# Swapping residues in an antibody Fv against a lipocalin-like protein

The target is a lipocalin-like domain-containing protein from a Methylococcaceae bacterium.

Target sequence: MKFIKLIIITSLMVPFTANAETALNQSDILGSWNLNWEANNPTGEGANSGSNFETTWSFKSDGSMTSSSINFDPNTRVKNFSATLKYRIEDGKLIKQVAPGRSTEDSCAAVEMNGSDLLLKCRFRYFSLTKK

Starting heavy (HC) and light (LC) chains, each numbered sequentially: VH: EVQLVESGGNLVQPGGSLRLSCEVSGFRLSEYDMSWVRQAPGQGLEWLSIIFVDGEIDYAESVKDRFTISRPDSKNTLYLQMNSLRAEDTGTYFCARPLGKYILAMDVWGQGTTVTVSS VL: DIQMTQSPSSLSASVGDRVTITCQASQDISSNLNWYQQKPGKAPKLLIYGASNLDTGVSSKFSGSGSGTHFTLTISSLQPEDIATYYCQQYESIPLSFGGGTKVEIK

The predicted pose of the binder on its target:
């Protein structure tokens, strides 16, 4: 029950935030973050994790990160999984491997950052994160 | 009830072309990486191509420049266009869905469609 | 490119035997290895992903282990329904590659 993200996003409720990208340092992202949602838009409209997943991104100082998901739905066949990816901070942006085995990197700008909350704009998607 | 159903396998002469289709049901095609794998008669499995959620595409060297993977958004169907076919392209062609973007394990497979390239 | 070498290429064992199949990678693939079962005339079926994780609905008689370059698939008690060819497949790097397969039969 911890991740009931009923996001009925009304466009009327979107808070306006200045869109100046915040330069990231490694110290800004170290540690563990809950993934709140991912979407093709900056507000999370239409985002649906679709299940009782809890996803954590963990960034380590050695340039590695993990994406771990835990499925709480006892009726689903989807398993828990984890992946280790390489990352770095370059020109104030998070540069990360998109998946194990791929040389392709994603480049993500912090378009909202307020200490415990982070909104990343990557090449094709936005990721909303909250520090654990 | 996730299903993948391949079609379009046929007898074709060397140098010919075929387009294979993989019709999906039970999931949104745009949310998964998708792959083609083939198996020559009596032989092992050979990975051919993958199209990723982000639109990037990779091919095995044996088919690069001859085969084209695609998935037009409007059709819920994965395609493999095969040109300049050779005898060694004979086999059963499977479409497959990886388990997730971090784990390229083919979790769901179609039944396969058979391509014969014969002069 | 990463080459996967399976051994043995075939084996014959009795009902109830413990069967071990090995897969060797030409370079370190961490735990980025999958195992598949393919029965004659059928599509492959995923058994194990990430070296040791059982896919949903797969019998616990199958287990996978290993990391780096050496991996094993174990069938704890071989039964007639396990007659198949077994394949390993790496996903450490593109191009993806399969091992040559291990054909398992009952004597």
């Amino acid at each position: 029950m911890k991740f009931i993200k009923l996001i009925i996003i009304t466009s009327l409720m979107v808070p306006f935030t200045a869109n100046a990208e915040t330069a990231l340092n490694q110290s800004d992202i170290l540690g563990s973050w809950n993934l709140n949602w991912e979407a093709n838009n900056p507000t999370g409209e239409g985002a649906n994790s679709g299940s009782n997943f809890e996803t954590t991104w963990s960034f380590k100082s050695d340039g590695s990160m993990t994406s771990s998901s835990i499925n709480f739905d006892p009726n689903t066949r989807v398993k828990n999984f984890s992946a280790t990816l390489k990352y770095r901070i370059e020109d104030g942006k998070l540069i990360k491997q998109v998946a194990p085995g791929r040389s392709t990197e994603d480049s993500c700008a912090a378009v909202e950052m307020n200490g415990s909350d982070l909104l990343l704009k990557c090449r094709f998607r936005y990721f909303s994160l909250t520090k654990k | 009830e996730v299903q993948l159903v391949e079609s379009g396998g046929n007898l074709v002469q060397p140098g010919g072309s075929l387009r294979l289709s993989c019709e999906v049901s039970g999931f949104r095609l745009s949310e998964y990486d998708m792959s083609w794998v083939r198996q020559a008669p009596g032989q092992g499995l050979e990975w051919l191509s993958i199209i990723f959620v982000d639109g990037e595409i990779d091919y095995a060297e044996s088919v690069k420049d001859r085969f084209t993977i695609s998935r037009p958004d409007s059709k819920n169907t994965l395609y493999l266009q095969m040109n300049s076919l050779r005898a060694e392209d004979t086999g059963t062609y499977f479409c497959a869905r990886p388990l997730g973007k971090y784990i390229l394990a083919m979790d769901v497979w179609g039944q396969g469609t058979t391509v014969t390239v014969s002069s | 490119d990463i080459q996967m070498t399976q051994s043995p290429s075939s084996l014959s064992a009795s009902v109830g035997d413990r069967v071990t199949i090995t897969c060797q990678a030409s370079q370190d693939i961490s735990s980025n290895l999958n195992w598949y079962q393919q029965k004659p005339g059928k599509a492959p079926k995923l058994l194990i992903y990430g070296a040791s994780n059982l896919d949903t609905g797969v019998s616990s008689k199958f287990s996978g282990s290993g990391s780096g370059t050496h991996f094993t698939l174990t069938i704890s008690s071989l039964q007639p329904e396990d007659i198949a060819t077994y394949y390993c497949q790496q996903y450490e790097s593109i191009p993806l590659s399969f091992g040559g397969g291990t054909k398992v039969e009952i004597k």

Nothing here is measured: all structures and outcomes are computed predictions.

## LC Y49W

What happens when this framework tyrosine becomes tryptophan?

Prediction: The swap is expected to hurt. LC Y49 hydrogen-bonds to the backbone of target N80. Tryptophan is bulkier and lacks the hydroxyl, but the mutant cannot be placed reliably, so the cause is uncertain.

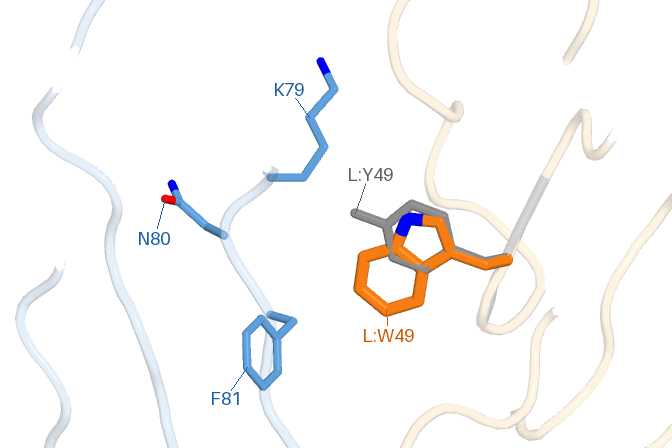
LC Y49W overlaid on the earlier pose near target K79, N80 and F81, with the old side chain gray, the new orange and the target blue. Each close-up shows one of several predicted models, with close polar atoms joined by dashes; some don't hold up in repeat predictions, and the text doesn't count them.

## LC T56P

How does proline fare in CDR-L2?

Prediction: LC T56P is predicted to be harmless but no improvement, so the starting design remains the incumbent. Proline loses threonine's hydrogen bond to the target R77 backbone yet still rests against that residue, suggesting the bond is dispensable.

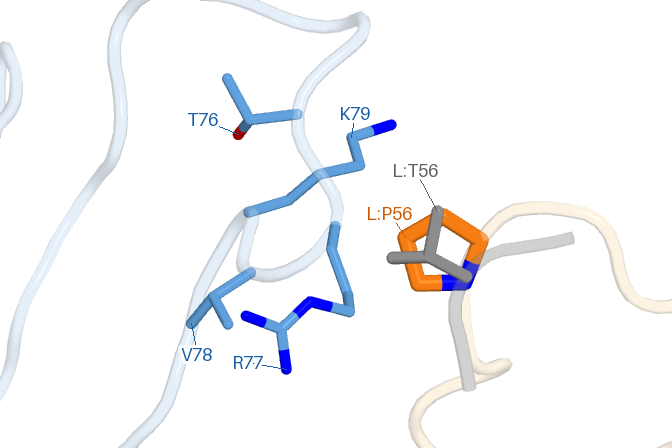
LC T56P beside target T76, R77, V78 and K79.

## HC F52R

What about trading a CDR-H2 ring for arginine?

Prediction: This mutant is a poorer predicted binder. HC F52 lies against target R102, so arginine could bring two positive charges together, though no dependable pose confirms it.

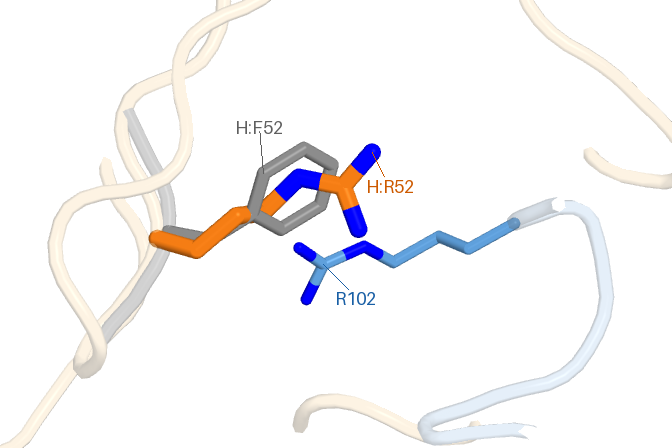
HC F52R overlaid on the earlier pose by target R102.

## HC F52L/LC E92G

What if both chains get a smaller residue?

Prediction: The pair is predicted to be harmful. In the incumbent, HC F52 meets target R102, and LC E92 shares a backbone hydrogen bond with target G101. Leucine lacks a flat face and glycine may loosen its loop, but the mutant's placement is unresolved.

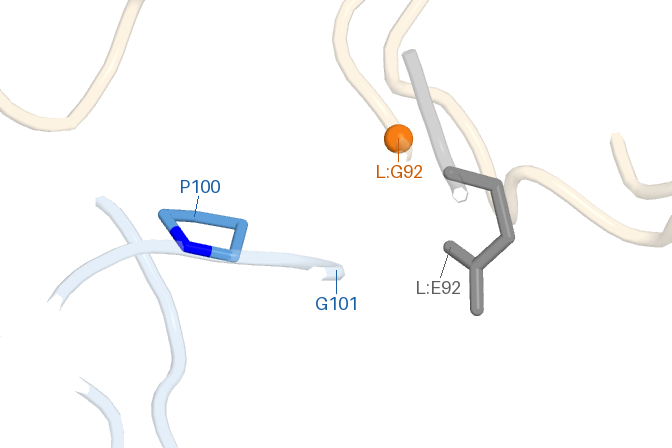
LC E92G near target P100 and G101.

## HC F52D/LC N32Q/LC E92D

What do two aspartates and a glutamine do together?

Prediction: They are expected to help, and this mutant becomes the incumbent. HC D52 replaces ring packing with a salt bridge to target R102. LC N32 only grazed target P100; the longer Q32 packs against target P100 and T84 and hydrogen-bonds to the latter's backbone. LC D92 keeps the backbone bond to target G101.

Nearby, HC D54 and E56 give up their salt bridges to target R102, and HC D54 pairs with target R125. No single swap can claim the gain.

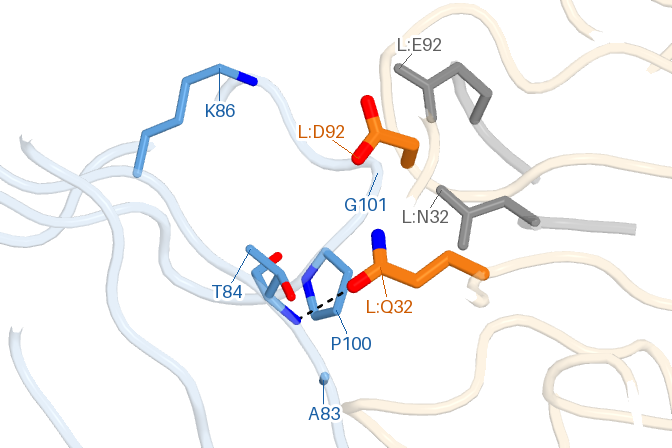
LC N32Q/E92D with target A83, T84, K86, P100 and G101.

## HC D54R

What follows from reversing this charge?

Prediction: HC D54R yields a better predicted binder and is carried forward. Both side chains contact target F124, while the salt bridge to target R125 disappears, as does HC E56's contact with target F124. These changes do not explain the improvement.

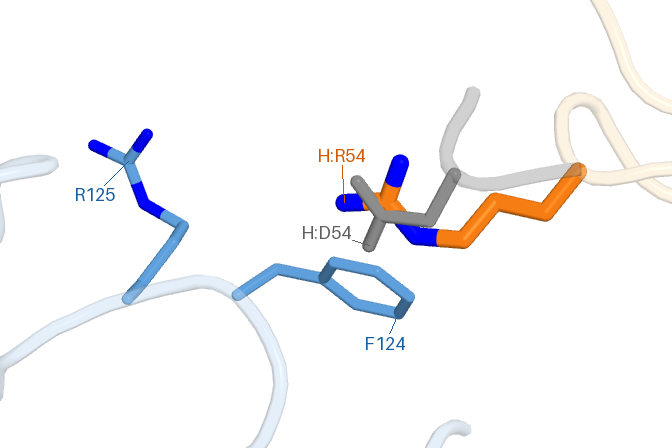
HC D54R beside target F124 and R125.

## LC Y91P/I94V

How does CDR-L3 respond to proline and valine?

Prediction: The swaps are expected to hurt badly. Both original residues make backbone hydrogen bonds with target G101. Proline has no amide hydrogen and restricts the backbone, so it may disrupt this pairing, but the pose is uncertain and valine could contribute.

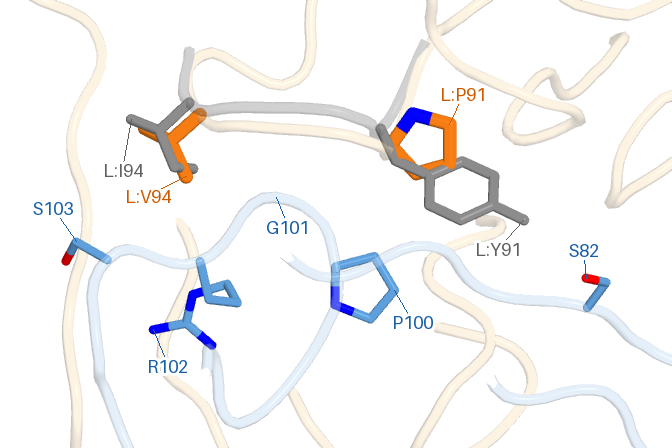
LC Y91P/I94V overlaid on the earlier pose near target P100, G101 and R102.

## LC Y49N

Can a small amide stand in for the framework tyrosine?

Prediction: LC Y49N is predicted to be very harmful. Tyrosine now only brushes target residues 77–80, and asparagine makes no consistent contact. So small a loss hardly explains the result; perhaps the ring supports neighboring binder loops.

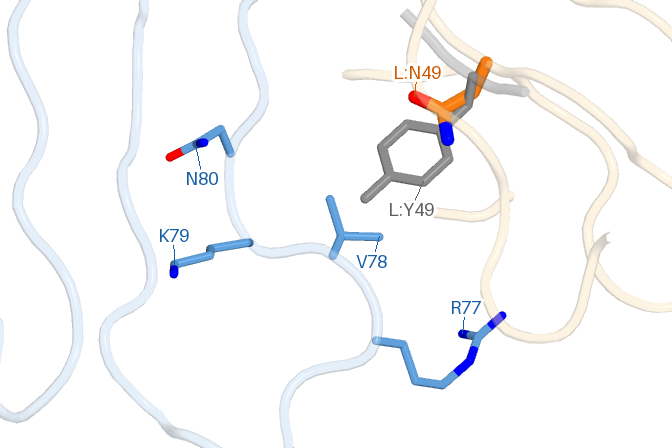
LC Y49N near target R77, V78, K79 and N80.

## LC Y49F/I94F

What about phenylalanine at both positions?

Prediction: This is a far poorer predicted binder, with no trustworthy pose. LC Y49 is peripheral in the incumbent, whereas LC I94 sits against target G101 and R102, where a ring might not fit. This mutant cannot separate the two effects.

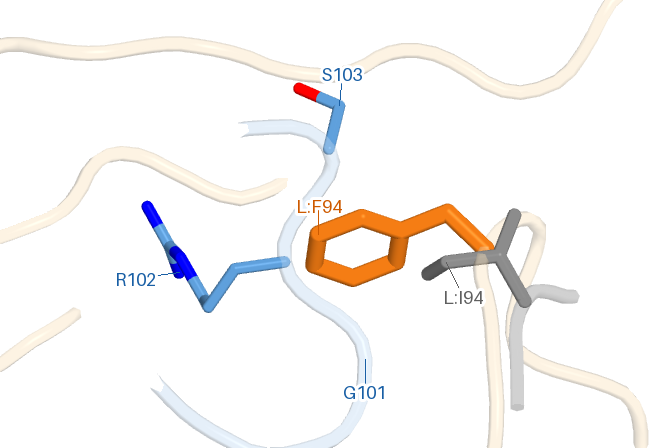
LC I94F beside target G101, R102 and S103.

## LC Q32N

Does restoring the original asparagine matter?

Prediction: Reverting is expected to hurt greatly. One methylene shorter, asparagine loses the hydrogen bond to target T84 and the packing against target P100, merely skimming the strand. LC I94 also loses its bond to target G101. Glutamine's reach appears important.

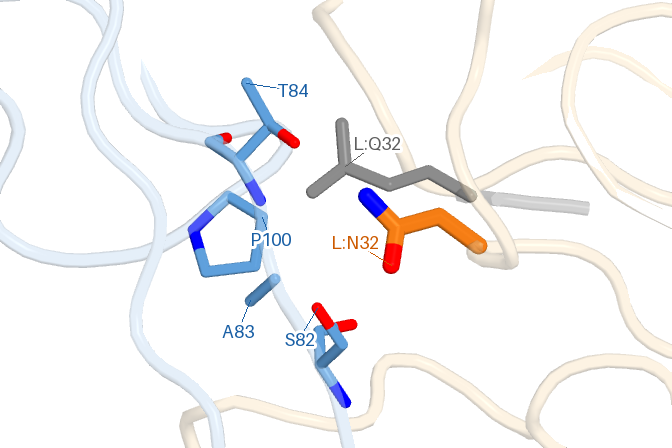
LC Q32N with target S82, A83, T84 and P100.

## HC G100I/LC S31N

What comes of enlarging two small loop residues?

Prediction: The combination is predicted to be very helpful and becomes the incumbent. Neither original residue touches the target consistently. HC I100 now nestles against target V78 and F81, while LC N31 just grazes target S82. HC K101 gains contact with target V98, although LC I94 lets go of target G101. Covering hydrophobic surface plausibly drives the gain, but neither swap is tested alone.

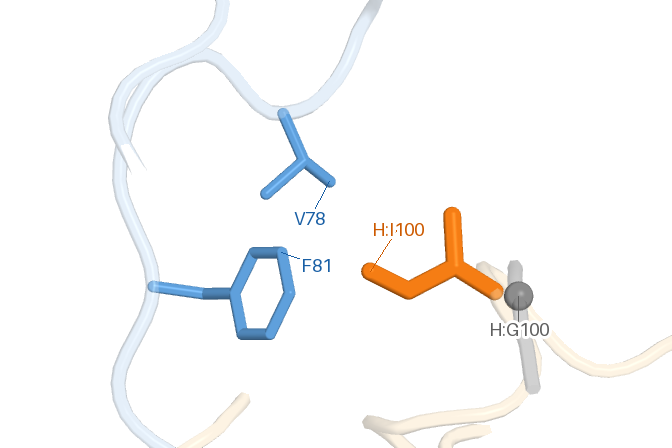
HC G100I beside target V78 and F81.

## HC Y102A

What if this CDR-H3 side chain shrinks to a methyl group?

Prediction: HC Y102A is expected to hurt. Tyrosine spans target F81, A83, A99 and P100; alanine reaches only the first, probably leaving nonpolar surface uncovered. HC K101 also leaves target V98 and approaches the like-charged target R102.

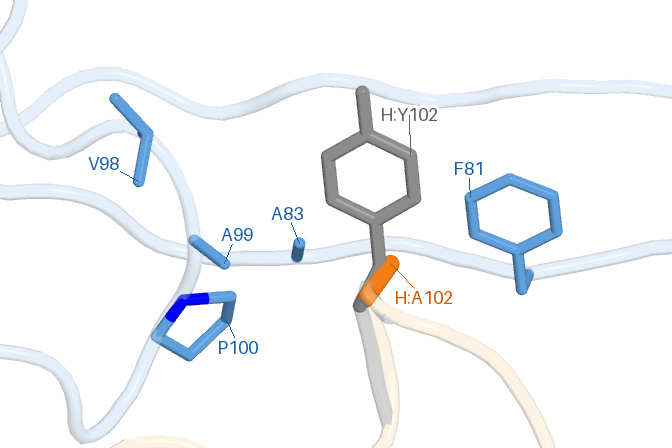
HC Y102A with target F81, A83, V98, A99 and P100.

## HC L99I/HC Y102L/LC Y49G

How do two branched residues and a glycine fare?

Prediction: A much poorer predicted binder results. In the incumbent, HC L99 and LC Y49 both touch target V78, and HC Y102 covers the patch around target F81. Losing two rings may undermine this packing, though the mutant's contacts cannot be assigned.

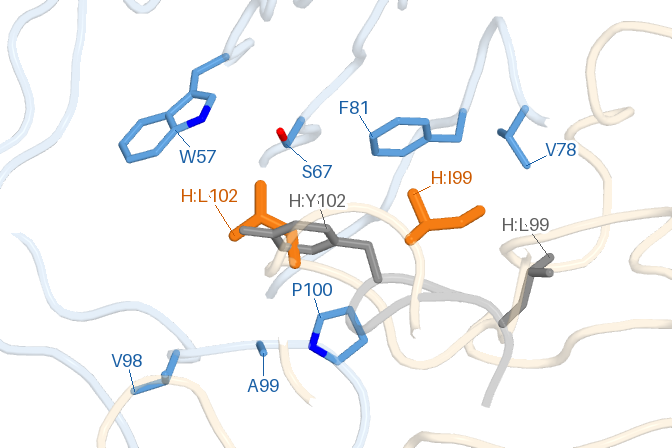
HC L99I/Y102L near target V78, F81, A99 and P100.

## HC I50T/LC Y49G/LC Y91G

What about one threonine and two glycines?

Prediction: Together they are predicted to be highly harmful. HC I50, LC Y49 and LC Y91 lean on target R102, V78 and P100, respectively. Trimming them could weaken several patches at once, but no reliable arrangement emerges.

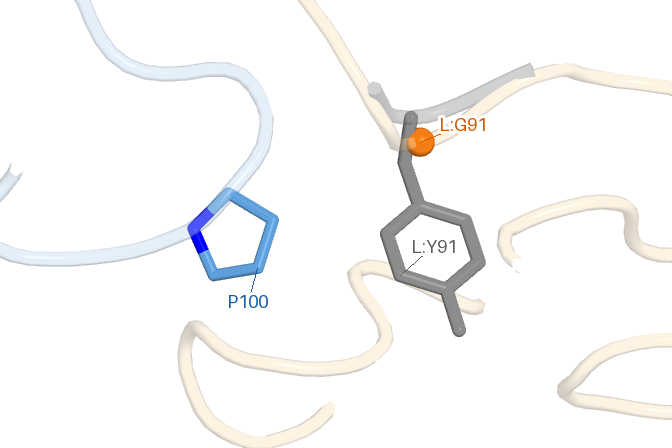
LC Y91G overlaid on the earlier pose by target P100.

## LC N31M/Q32W

How does CDR-L1 take to larger, more hydrophobic residues?

Prediction: These swaps are expected to hurt severely. LC N31 scarcely meets target S82, but LC Q32 hydrogen-bonds to the target T84 backbone. Tryptophan may crowd that site, although the pose is unsettled and methionine could share the blame.

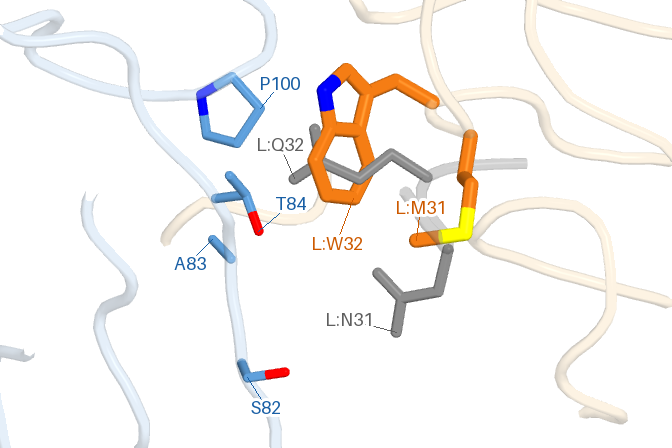
LC N31M/Q32W with target S82, A83, T84 and P100.

## LC Y49F

What does removing only the hydroxyl do?

Prediction: LC Y49F is predicted to be harmless, with no clear gain, so the incumbent stays. Either ring contacts target V78, though HC I100 loses its own contact there. The ring seems to matter more than the hydroxyl. That casts suspicion on LC I94F in the earlier pair, albeit in a different background.

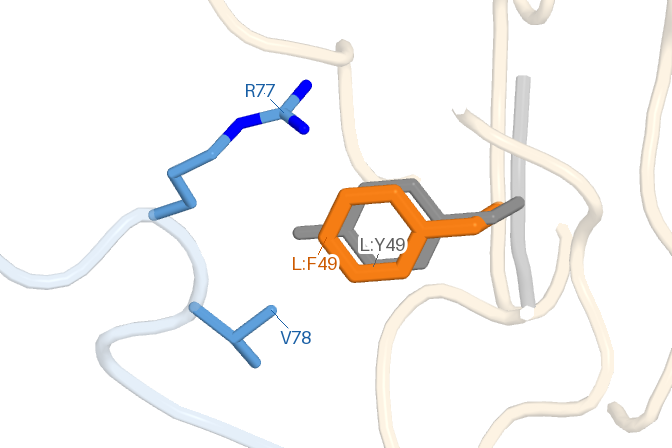
LC Y49F beside target R77 and V78.

## What this target wants from a binder

The best design carries HC F52D/D54R/G100I and LC S31N/N32Q/E92D, and is a far better predicted binder than the start.

Final sequence: VH: EVQLVESGGNLVQPGGSLRLSCEVSGFRLSEYDMSWVRQAPGQGLEWLSIIDVRGEIDYAESVKDRFTISRPDSKNTLYLQMNSLRAEDTGTYFCARPLIKYILAMDVWGQGTTVTVSS VL: DIQMTQSPSSLSASVGDRVTITCQASQDISNQLNWYQQKPGKAPKLLIYGASNLDTGVSSKFSGSGSGTHFTLTISSLQPEDIATYYCQQYDSIPLSFGGGTKVEIK

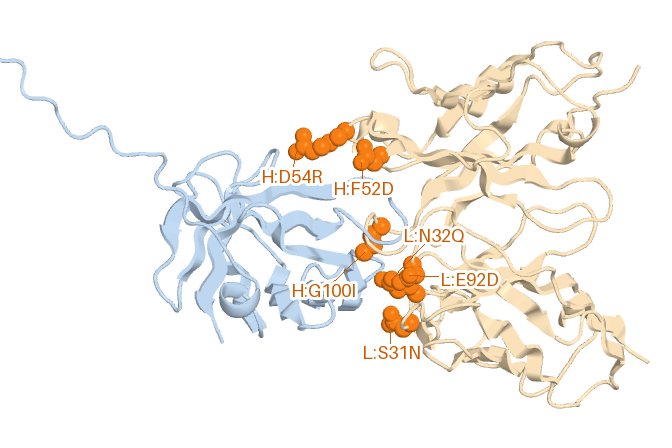
The final complex, with the target pale blue, the binder pale orange and side chains that differ from the start as orange spheres.

The predictions favor hydrophobic cover for target V78, F81 and P100: aliphatic side chains at HC 99, 100 and 103, tyrosines at HC 102 and LC 91, and tyrosine or phenylalanine at LC 49. They also favor bonds to the target backbone, with glutamine at LC 32 reaching target T84 and the LC 91–92 backbone pairing with target G101.

Acidic residues meet the surrounding positive charges. In the final model, HC D58, rather than HC D52, bridges to target R102, HC E56 to target R123, LC D92 to target K86, and HC D107 and LC D55 to target R77. Yet not every salt bridge is worth keeping, since arginine is preferred to aspartate at HC 54.

The predictions disfavor arginine at HC 52, alanine at HC 102, a shorter amide at LC 32, and asparagine or tryptophan at LC 49. Combined swaps also suggest caution with proline, glycine or added bulk in CDR-L3.